The binder covers a surface with two parts: a patch of strands and loops rich in charged side chains, and a helix displaying isoleucine, leucine and tryptophan. This surface belongs to a bacterial RNA-binding S4 domain-containing protein, and the design is a three-helix minibinder of 73 residues.

Target sequence: MKLRVDIWLHRARIFKSRTQATEACKEGKIMIGEKFADAHDTVDAGAVIKIRMKGLYRTFRILEAADINLSKKDAPRMYEEITDEATAEKFRQIQESNKLWRESGKREQGGRPTKKDRRDIEKLRGR

Starting binder: DKKEKAFKKVRKYFQSIVKKYAKKGLLSKDAAEIAYVVFFDNRDYFKEKGVKNLKKALRRARVMVDIVAKLHQ

This is the structural model for those sequences.
Amino acid sequence: MKLRVDIWLHRARIFKSRTQATEACKEGKIMIGEKFADAHDTVDAGAVIKIRMKGLYRTFRILEAADINLSKKDAPRMYEEITDEATAEKFRQIQESNKLWRESGKREQGGRPTKKDRRDIEKLRGR
Amino acid sequence: DKKEKAFKKVRKYFQSIVKKYAKKGLLSKDAAEIAYVVFFDNRDYFKEKGVKNLKKALRRARVMVDIVAKLHQ
Repeated sequence: MKLRVDIWLHRARIFKSRTQATEACKEGKIMIGEKFADAHDTVDAGAVIKIRMKGLYRTFRILEAADINLSKKDAPRMYEEITDEATAEKFRQIQESNKLWRESGKREQGGRPTKKDRRDIEKLRGR
Repeated sequence: DKKEKAFKKVRKYFQSIVKKYAKKGLLSKDAAEIAYVVFFDNRDYFKEKGVKNLKKALRRARVMVDIVAKLHQ
């Protein structure tokens, strides 16, 4: 049976409320397969999802896609973590990219726009 | 509401850059995924900057894609 991913995330107690699960989808924290999830997208048992948790990128297989209210002890039965080494390396790459991007922002004040940058900026001013 | 509206503009621009780079072979699927994660990790920045200075927010979003593409080519 298929279930909306925002509902599933709440029932699996990955997020404390459905509203938080919906926000996580809008924020790009949830992937179904290789696609970023919309809150209304559906999942079935056997689906593979990726969830960004505390700066970690973790992969889960959905074991149960039912809209049932399980206890905190039982909710983890709805999934199993299958994070692999490739995903762990991707996490390190995300952290490095984040760091370099933030550092580039601190240094931007000393740089001038190139001719290409000026063209891009003018296109964005739009009319 | 204003922050959400500005964020949607920056997000759409970011997505267009990622798609453009992917079509040109400048950004692998894995690198595109990394770019999206880094972008959304910094959503508060893009919401705030998007209201105060949309042009800078868009430029910063493009720089993000450039960094990821360079690191993961």

Every structure and outcome here is a model prediction, with no experiment behind it. Each step mutates the baseline, the best design so far, and is compared with it. Mutations are always in the binder.

## Step 1: Position 29

What does Lys29Pro do in helix 2?

Result: It is predicted to be harmless, and the baseline stays. Lys29 forms a salt bridge with target Glu34, which proline only grazes. That charge pair appears dispensable.

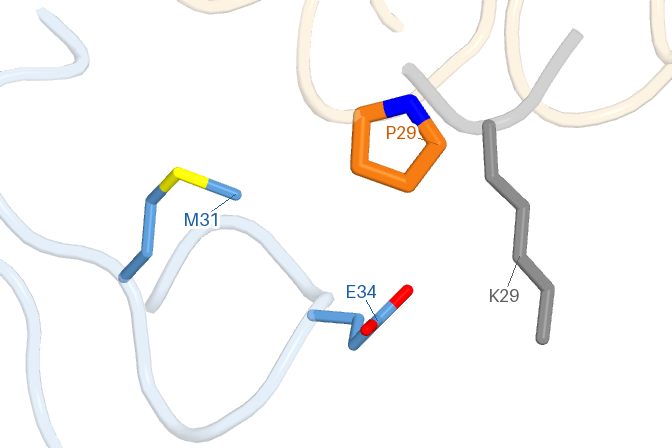
Lys29Pro near target Met31 and Glu34, with the old side chain in gray, the new one in orange and target residues in blue. These views use one predicted model apiece and draw its polar contacts as dashes; the description keeps to bonds found in a majority of the models.

## Step 2: Position 45

How does Tyr45Ile, in helix 2, fare?

Result: Predicted binding is about the same, so tyrosine stays. Isoleucine rests against target Trp101 as the ring does, suggesting that an aliphatic side chain can also cover this hydrophobic spot.

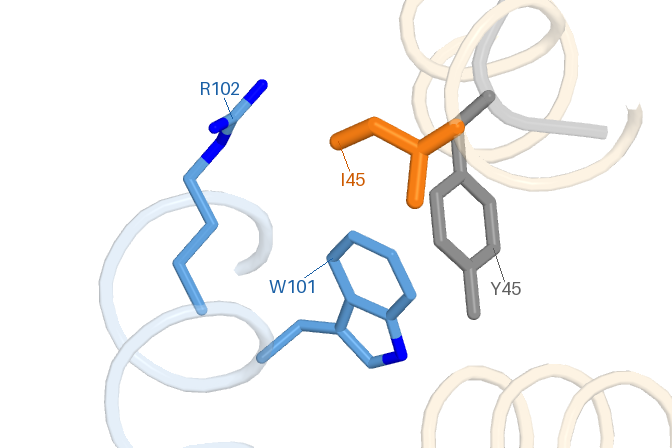
Tyr45Ile beside target Trp101 and Arg102.

## Step 3: Position 60

What follows from Arg60Tyr in helix 3?

Result: The variant is a poorer predicted binder and is dropped. Arg60 lies against target Trp101, hydrogen-bonds to its backbone and to Ser104, and pairs with target Glu108. Tyrosine lacks arginine's charge and flexible reach, which may explain the loss, but the variant cannot be placed reliably on the target.

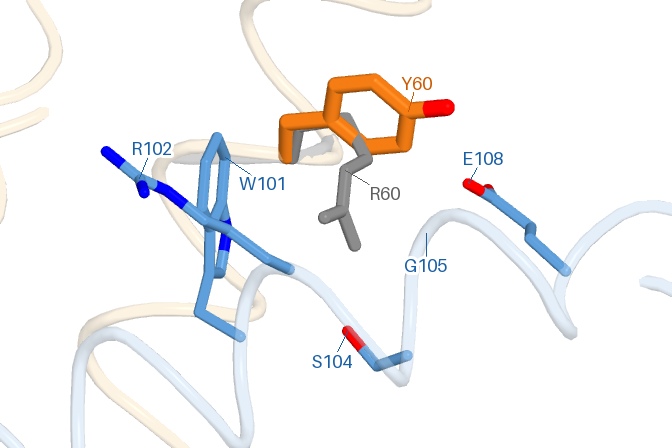
Arg60Tyr laid onto the baseline pose, near target Trp101, Ser104 and Glu108.

## Step 4: Position 46

What is the effect of Phe46Leu in helix 2?

Result: The mutation is predicted to be neutral and is not kept. The binder shifts, yet leucine still meets target Trp101, so an aromatic ring seems optional here.

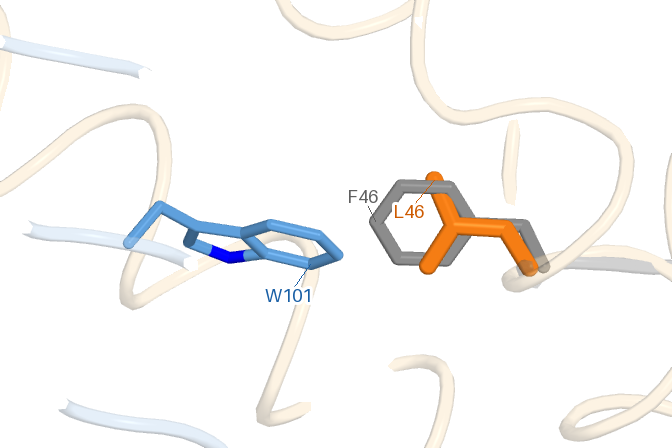
Phe46Leu beside target Trp101, with the old binder laid onto the new pose.

## Step 5: Positions 11, 46 and 71

How does Arg11Ala+Phe46Asn+Leu71Ala, one mutation per helix, compare?

Result: Together they are predicted to be harmless, leaving the baseline in place. Arg11 only brushes target Lys26, Phe46 touches target Trp101, and Leu71 lies along target Glu96, Ser97 and Leu100. None of the replacements holds a steady contact, so these interactions seem expendable in this baseline, though a new hydrogen bond from binder His72 to target Gln93 may compensate.

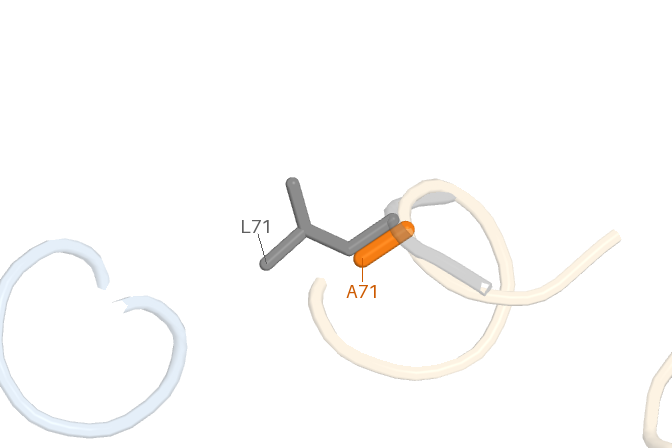
Leu71Ala with the old binder laid onto the new pose and no target residue close enough to draw.

## Step 6: Position 37

What happens with Val37Asn, in the middle of helix 2?

Result: This is a far better predicted binder and becomes the baseline. Valine sits against target Arg52, Tyr57 and Ile94. Asparagine keeps the Ile94 contact, adds Leu56, and hydrogen-bonds to Arg52 and the Tyr57 backbone. A small amide probably satisfies polar groups that valine can only cover. Helix 1 also engages, with binder Glu4 pairing with target Lys26 and binder Phe7 touching target Glu27.

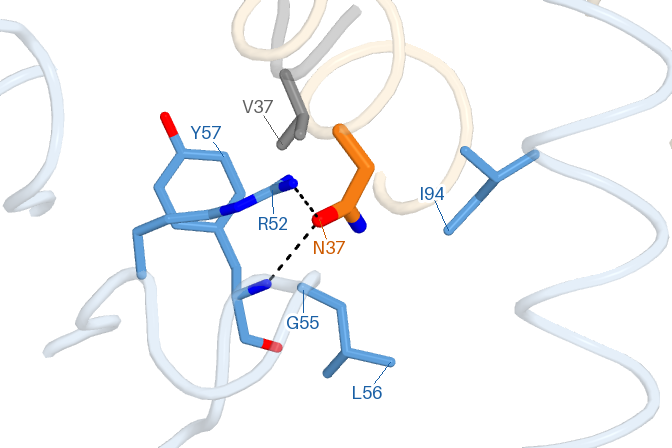
Val37Asn among target Arg52, Leu56, Tyr57 and Ile94.

## Step 7: Positions 7, 34 and 60

What does Phe7Glu+Ile34Arg+Arg60Gly do across the three helices?

Result: The set is predicted to be very harmful and is discarded. In the baseline, Phe7 touches target Glu27, Ile34 rests on target Gln93 and Ile94, and Arg60 bonds to target Trp101 and Ser104. The variant has no dependable pose. Charge repulsion, lost hydrophobic packing and a helix-weakening glycine are all plausible causes.

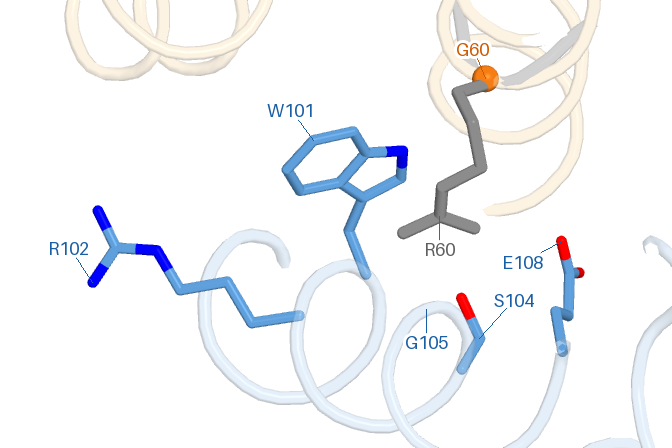
Arg60Gly laid onto the baseline pose, near target Trp101, Ser104 and Glu108.

## Step 8: Position 36

How does the design respond to Tyr36Glu in helix 2?

Result: It becomes a far poorer predicted binder, so tyrosine stays. Binder Tyr36 nestles against target Met31, Phe36 and Tyr57 and hydrogen-bonds to the backbone of target Glu34. Glutamate makes no lasting contact, the binder shifts, and helix 1 loses its hold on target Lys26 and Glu27. The ring probably anchors this hydrophobic patch.

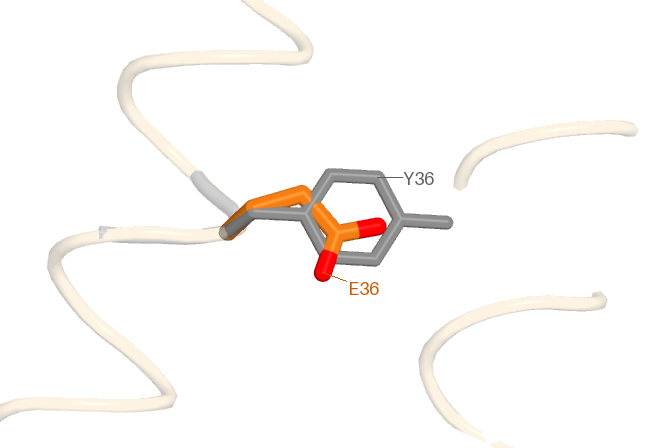
Tyr36Glu with the old binder laid onto the new pose and no target residue near enough to show.

## Step 9: Position 33

What comes of Glu33Asp in helix 2?

Result: The mutation is predicted to be helpful and is carried forward. Glu33 pairs with target Lys90 but lies close to the like-charged target Asp84. Aspartate, one carbon shorter, bridges both Lys50 and Lys90 without that close approach. The same charge is apparently better placed.

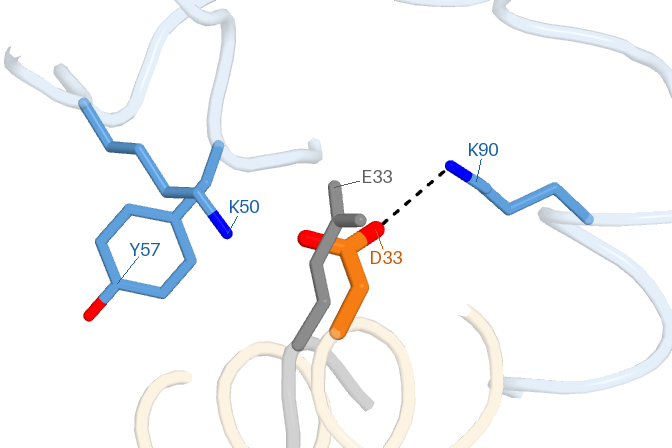
Glu33Asp with target Lys50, Tyr57 and Lys90.

## Step 10: Positions 42, 46 and 47

How does Asn42Tyr+Phe46Trp+Lys47Ser, all in helix 2, turn out?

Result: This much poorer predicted binder is set aside. Tyr42 touches target Asn98, Trp101 and Arg102 and hydrogen-bonds to Arg102, but loses asparagine's bond to Asn98. Trp46 keeps the Trp101 contact, while Ser47 gives up a salt bridge with target Glu27. Binder Lys24 and Arg62 also approach the like-charged target Lys116. Lost polar pairings may outweigh the added packing, though no single mutation can be blamed.

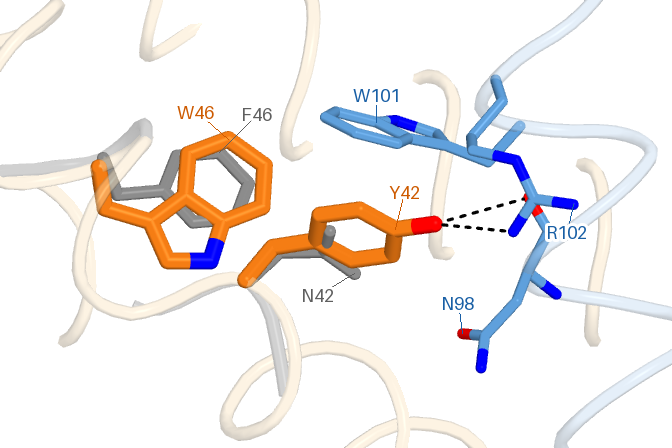
Asn42Tyr+Phe46Trp beside target Asn98, Trp101 and Arg102.

## Step 11: Positions 11, 40 and 41

What does Arg11His+Phe40Tyr+Asp41Asn do in helices 1 and 2?

Result: The combination is predicted to be strongly harmful and is not adopted. In this baseline Arg11 bonds to the backbone of target Cys25 and Lys26, touches target Phe36 and pairs with target Asp38; histidine keeps none of this. Tyr40 leaves phenylalanine's seat on target Gly28, Lys29, Arg52 and Tyr57, and Asn41 loses the salt bridge to Arg52. Removing two paired charges may dislodge the ring, but the effects cannot be separated.

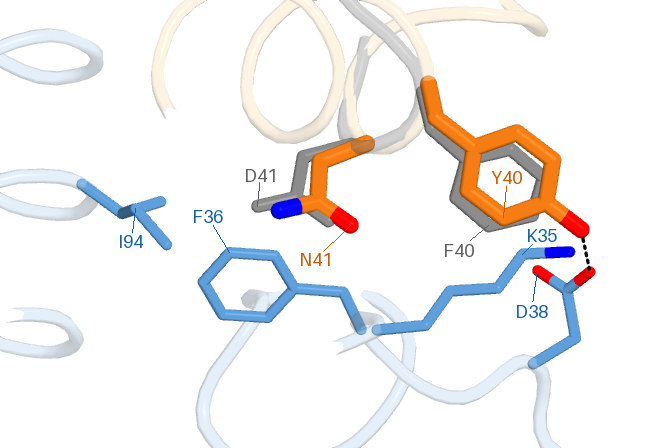
Phe40Tyr+Asp41Asn near target Lys35, Phe36, Asp38 and Ile94, with the old binder laid onto the new pose.

## Step 12: Position 42

What is the outcome of Asn42Met in helix 2?

Result: Methionine gives a far poorer predicted binder, so asparagine stays. Asn42 hydrogen-bonds to target Asn98 while touching Trp101. No trustworthy pose emerges for the variant, but this outcome and step 10 both fit a need for a compact polar side chain.

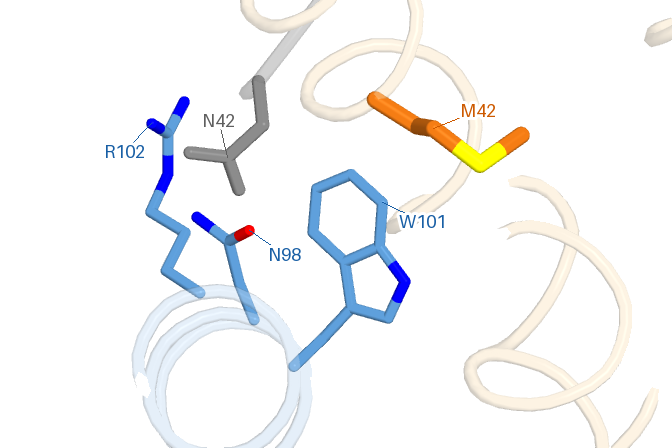
Asn42Met near target Asn98, Trp101 and Arg102.

## Step 13: Positions 36, 40 and 60

How does Tyr36Trp+Phe40Ala+Arg60Gln, in helices 2 and 3, fare?

Result: These mutations are predicted to be very harmful and are dropped. Neither Trp36 nor Ala40 keeps a steady contact, so both aromatic seats around target Tyr57 are vacated. Gln60 still touches target Trp101 but loses the bond to Ser104. A larger ring at position 36 does not preserve the packing, at least in this combination.

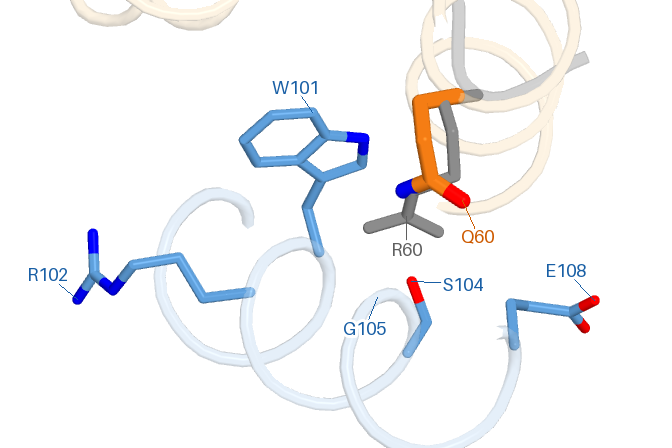
Arg60Gln beside target Trp101, Ser104 and Glu108.

## Step 14: Positions 11, 37 and 72

What follows from Arg11Lys+Asn37Gln+His72Asn, which includes the binder's tail?

Result: A far poorer predicted binder emerges, and the baseline holds. Lys11 keeps arginine's backbone bonds but not its salt bridge to target Asp38. Gln37 fits against target Leu56, Tyr57 and Ile94 without asparagine's hydrogen bonds, and Asn72 loses histidine's bonds to target Gln93 and Ser97. Glutamine may be too long for its site, though it is not tested alone.

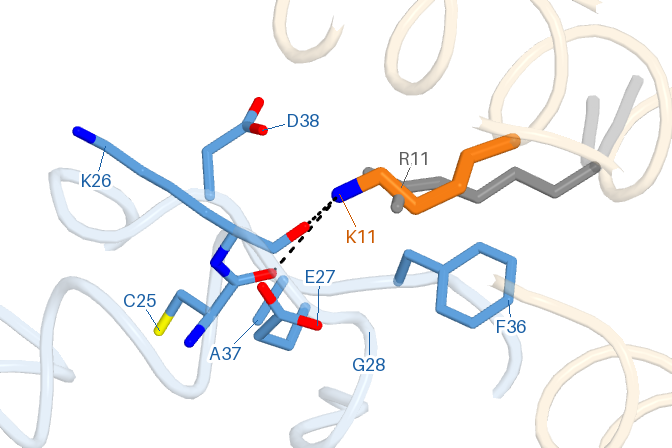
Arg11Lys near target Cys25, Lys26, Phe36 and Asp38.

## Step 15: Positions 7, 36 and 46

What does Phe7Trp+Tyr36Gln+Phe46Arg do in helices 1 and 2?

Result: The trio is predicted to be severely harmful and is left behind. The original rings touch target Glu27, the Met31 patch and Trp101, respectively. The variant's placement is too uncertain to show new contacts. Step 8 makes losing Tyr36 a reasonable suspect.

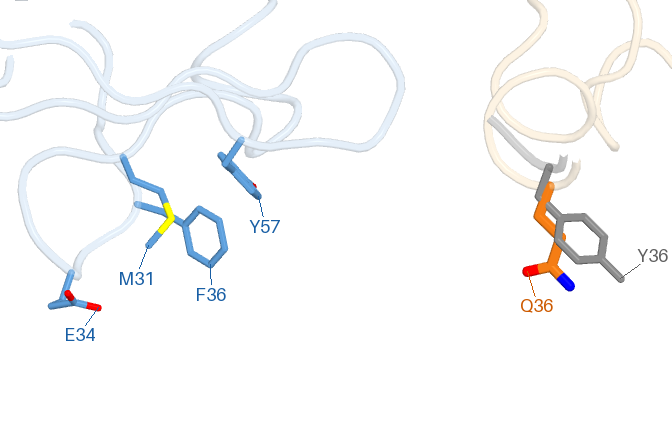
Tyr36Gln with target Met31, Glu34, Phe36 and Tyr57.

## Step 16: Positions 17, 37 and 59

How does Ile17Lys+Asn37Asp+Arg59Tyr, spanning all three helices, compare?

Result: It is a much poorer predicted binder and is not kept. Position 17 has no steady target contact either way. Asp37 pairs with target Lys90 but loses the hydrogen bonds to Arg52 and Tyr57, while Tyr59 trades a salt bridge with target Glu108 for a hydrogen bond and packing. Aspartate lacks the amide's hydrogen-bond donor, which could account for part of the decline.

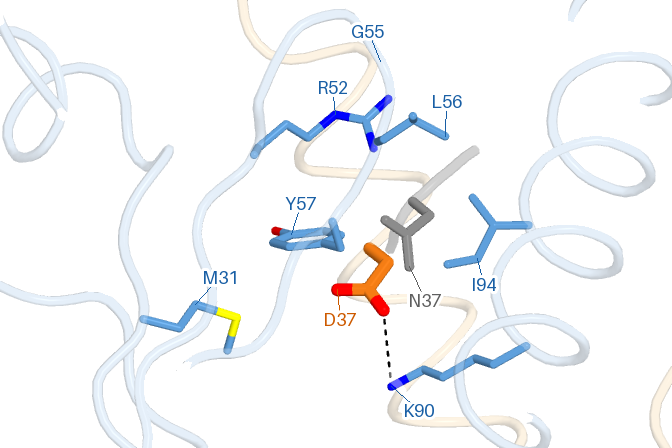
Asn37Asp among target Arg52, Tyr57, Lys90 and Ile94.

## Step 17: Positions 11, 32 and 40

What happens with Arg11Lys+Ala32Met+Phe40Tyr in helices 1 and 2?

Result: The set is predicted to be helpful, and all three mutations enter the baseline. Lys11 holds the target Lys26 backbone and Phe36, though the bonds to Cys25 and Asp38 go. Met32 reaches target Glu34, where alanine has no steady contact, and binder Phe14 gains contact with target Phe36. Tyr40 occupies phenylalanine's seat, unlike in step 11. Added packing may explain the gain, but the credit is shared.

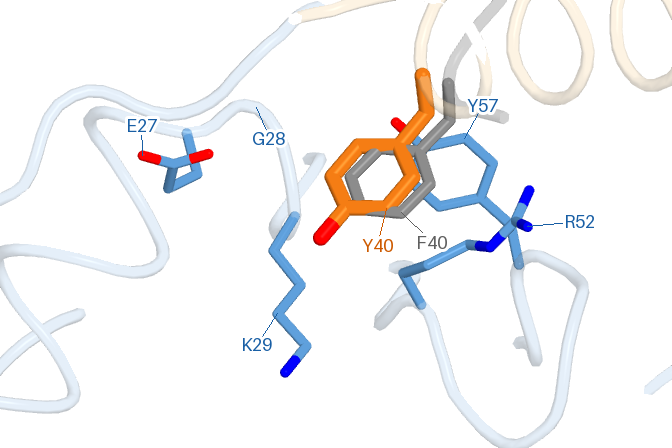
Phe40Tyr against target Gly28, Lys29, Arg52 and Tyr57.

## Step 18: Positions 40, 60 and 64

What is the effect of Tyr40Phe+Arg60Glu+Met64Trp in helices 2 and 3?

Result: The changes are predicted to be harmful and are discarded. Phe40 keeps tyrosine's contacts, and Trp64 touches target Trp101 as methionine does. Glu60 abandons target Trp101, Ser104 and Glu108 for Gly110 and Gly111. Charge reversal near Glu108 is a plausible cause, consistent with step 3 but not isolated here.

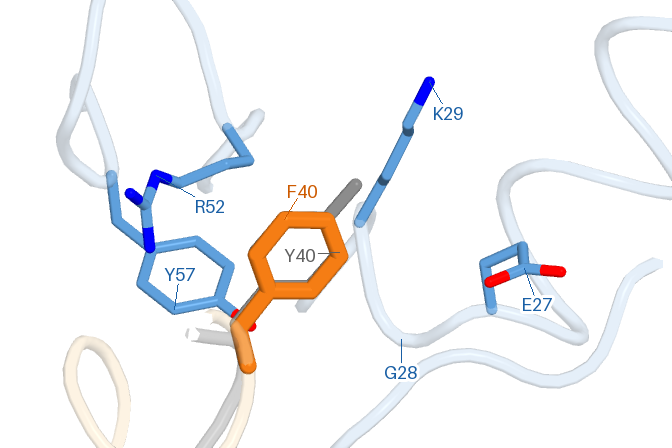
Tyr40Phe against target Gly28, Lys29, Arg52 and Tyr57.

## Step 19: Position 64

How does Met64Ile, in helix 3, turn out?

Result: Predicted binding is essentially unchanged, so methionine stays. Isoleucine also rests on target Trp101, and binder Val63 joins it. Either hydrophobic side chain seems adequate.

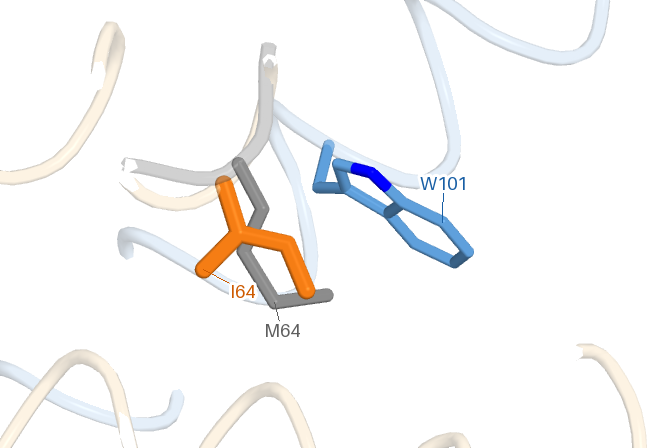
Met64Ile beside target Trp101.

## What this target wants

The best design comes from step 17 and carries Arg11Lys+Ala32Met+Glu33Asp+Val37Asn+Phe40Tyr. It is a far better predicted binder than the start, with a confidently modelled interface.

Final binder: DKKEKAFKKVKKYFQSIVKKYAKKGLLSKDAMDIAYNVFYDNRDYFKEKGVKNLKKALRRARVMVDIVAKLHQ

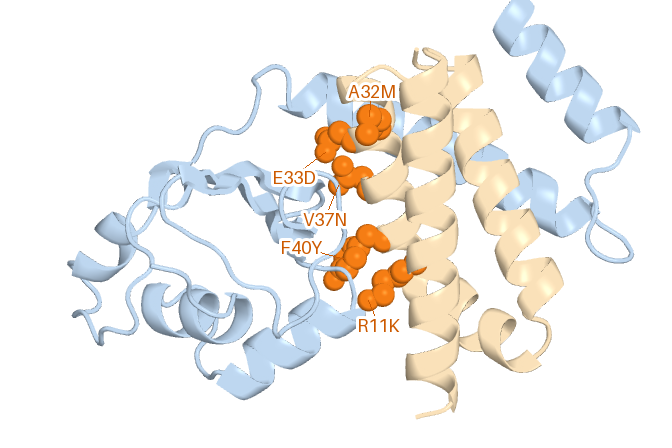
The final complex, with the target in pale blue, the binder in pale orange and side chains that differ from the start as orange spheres.

The predictions favor an interface centered on helix 2, with short polar side chains at three sites: Asp33 between target Lys50 and Lys90, Asn37 bonding to target Arg52 and the Tyr57 backbone, and Asn42 against target Asn98. They also favor Tyr36 on the hydrophobic patch around target Met31, and Arg60 by target Trp101, Ser104 and Glu108.

With evidence only from combined mutations, they support phenylalanine or tyrosine at position 40, Asp41 facing target Arg52, a long basic residue at 11 and methionine at 32. Positions 45, 46 and 64 accept aliphatic side chains against target Trp101, and position 29 tolerates losing its charge.

The predictions argue against replacing Tyr36 with an acid, putting a long hydrophobic residue at 42, or giving up Arg60. Even glutamine or aspartate at 37, each tried alongside other mutations, loses the modelled hydrogen bonds that asparagine makes.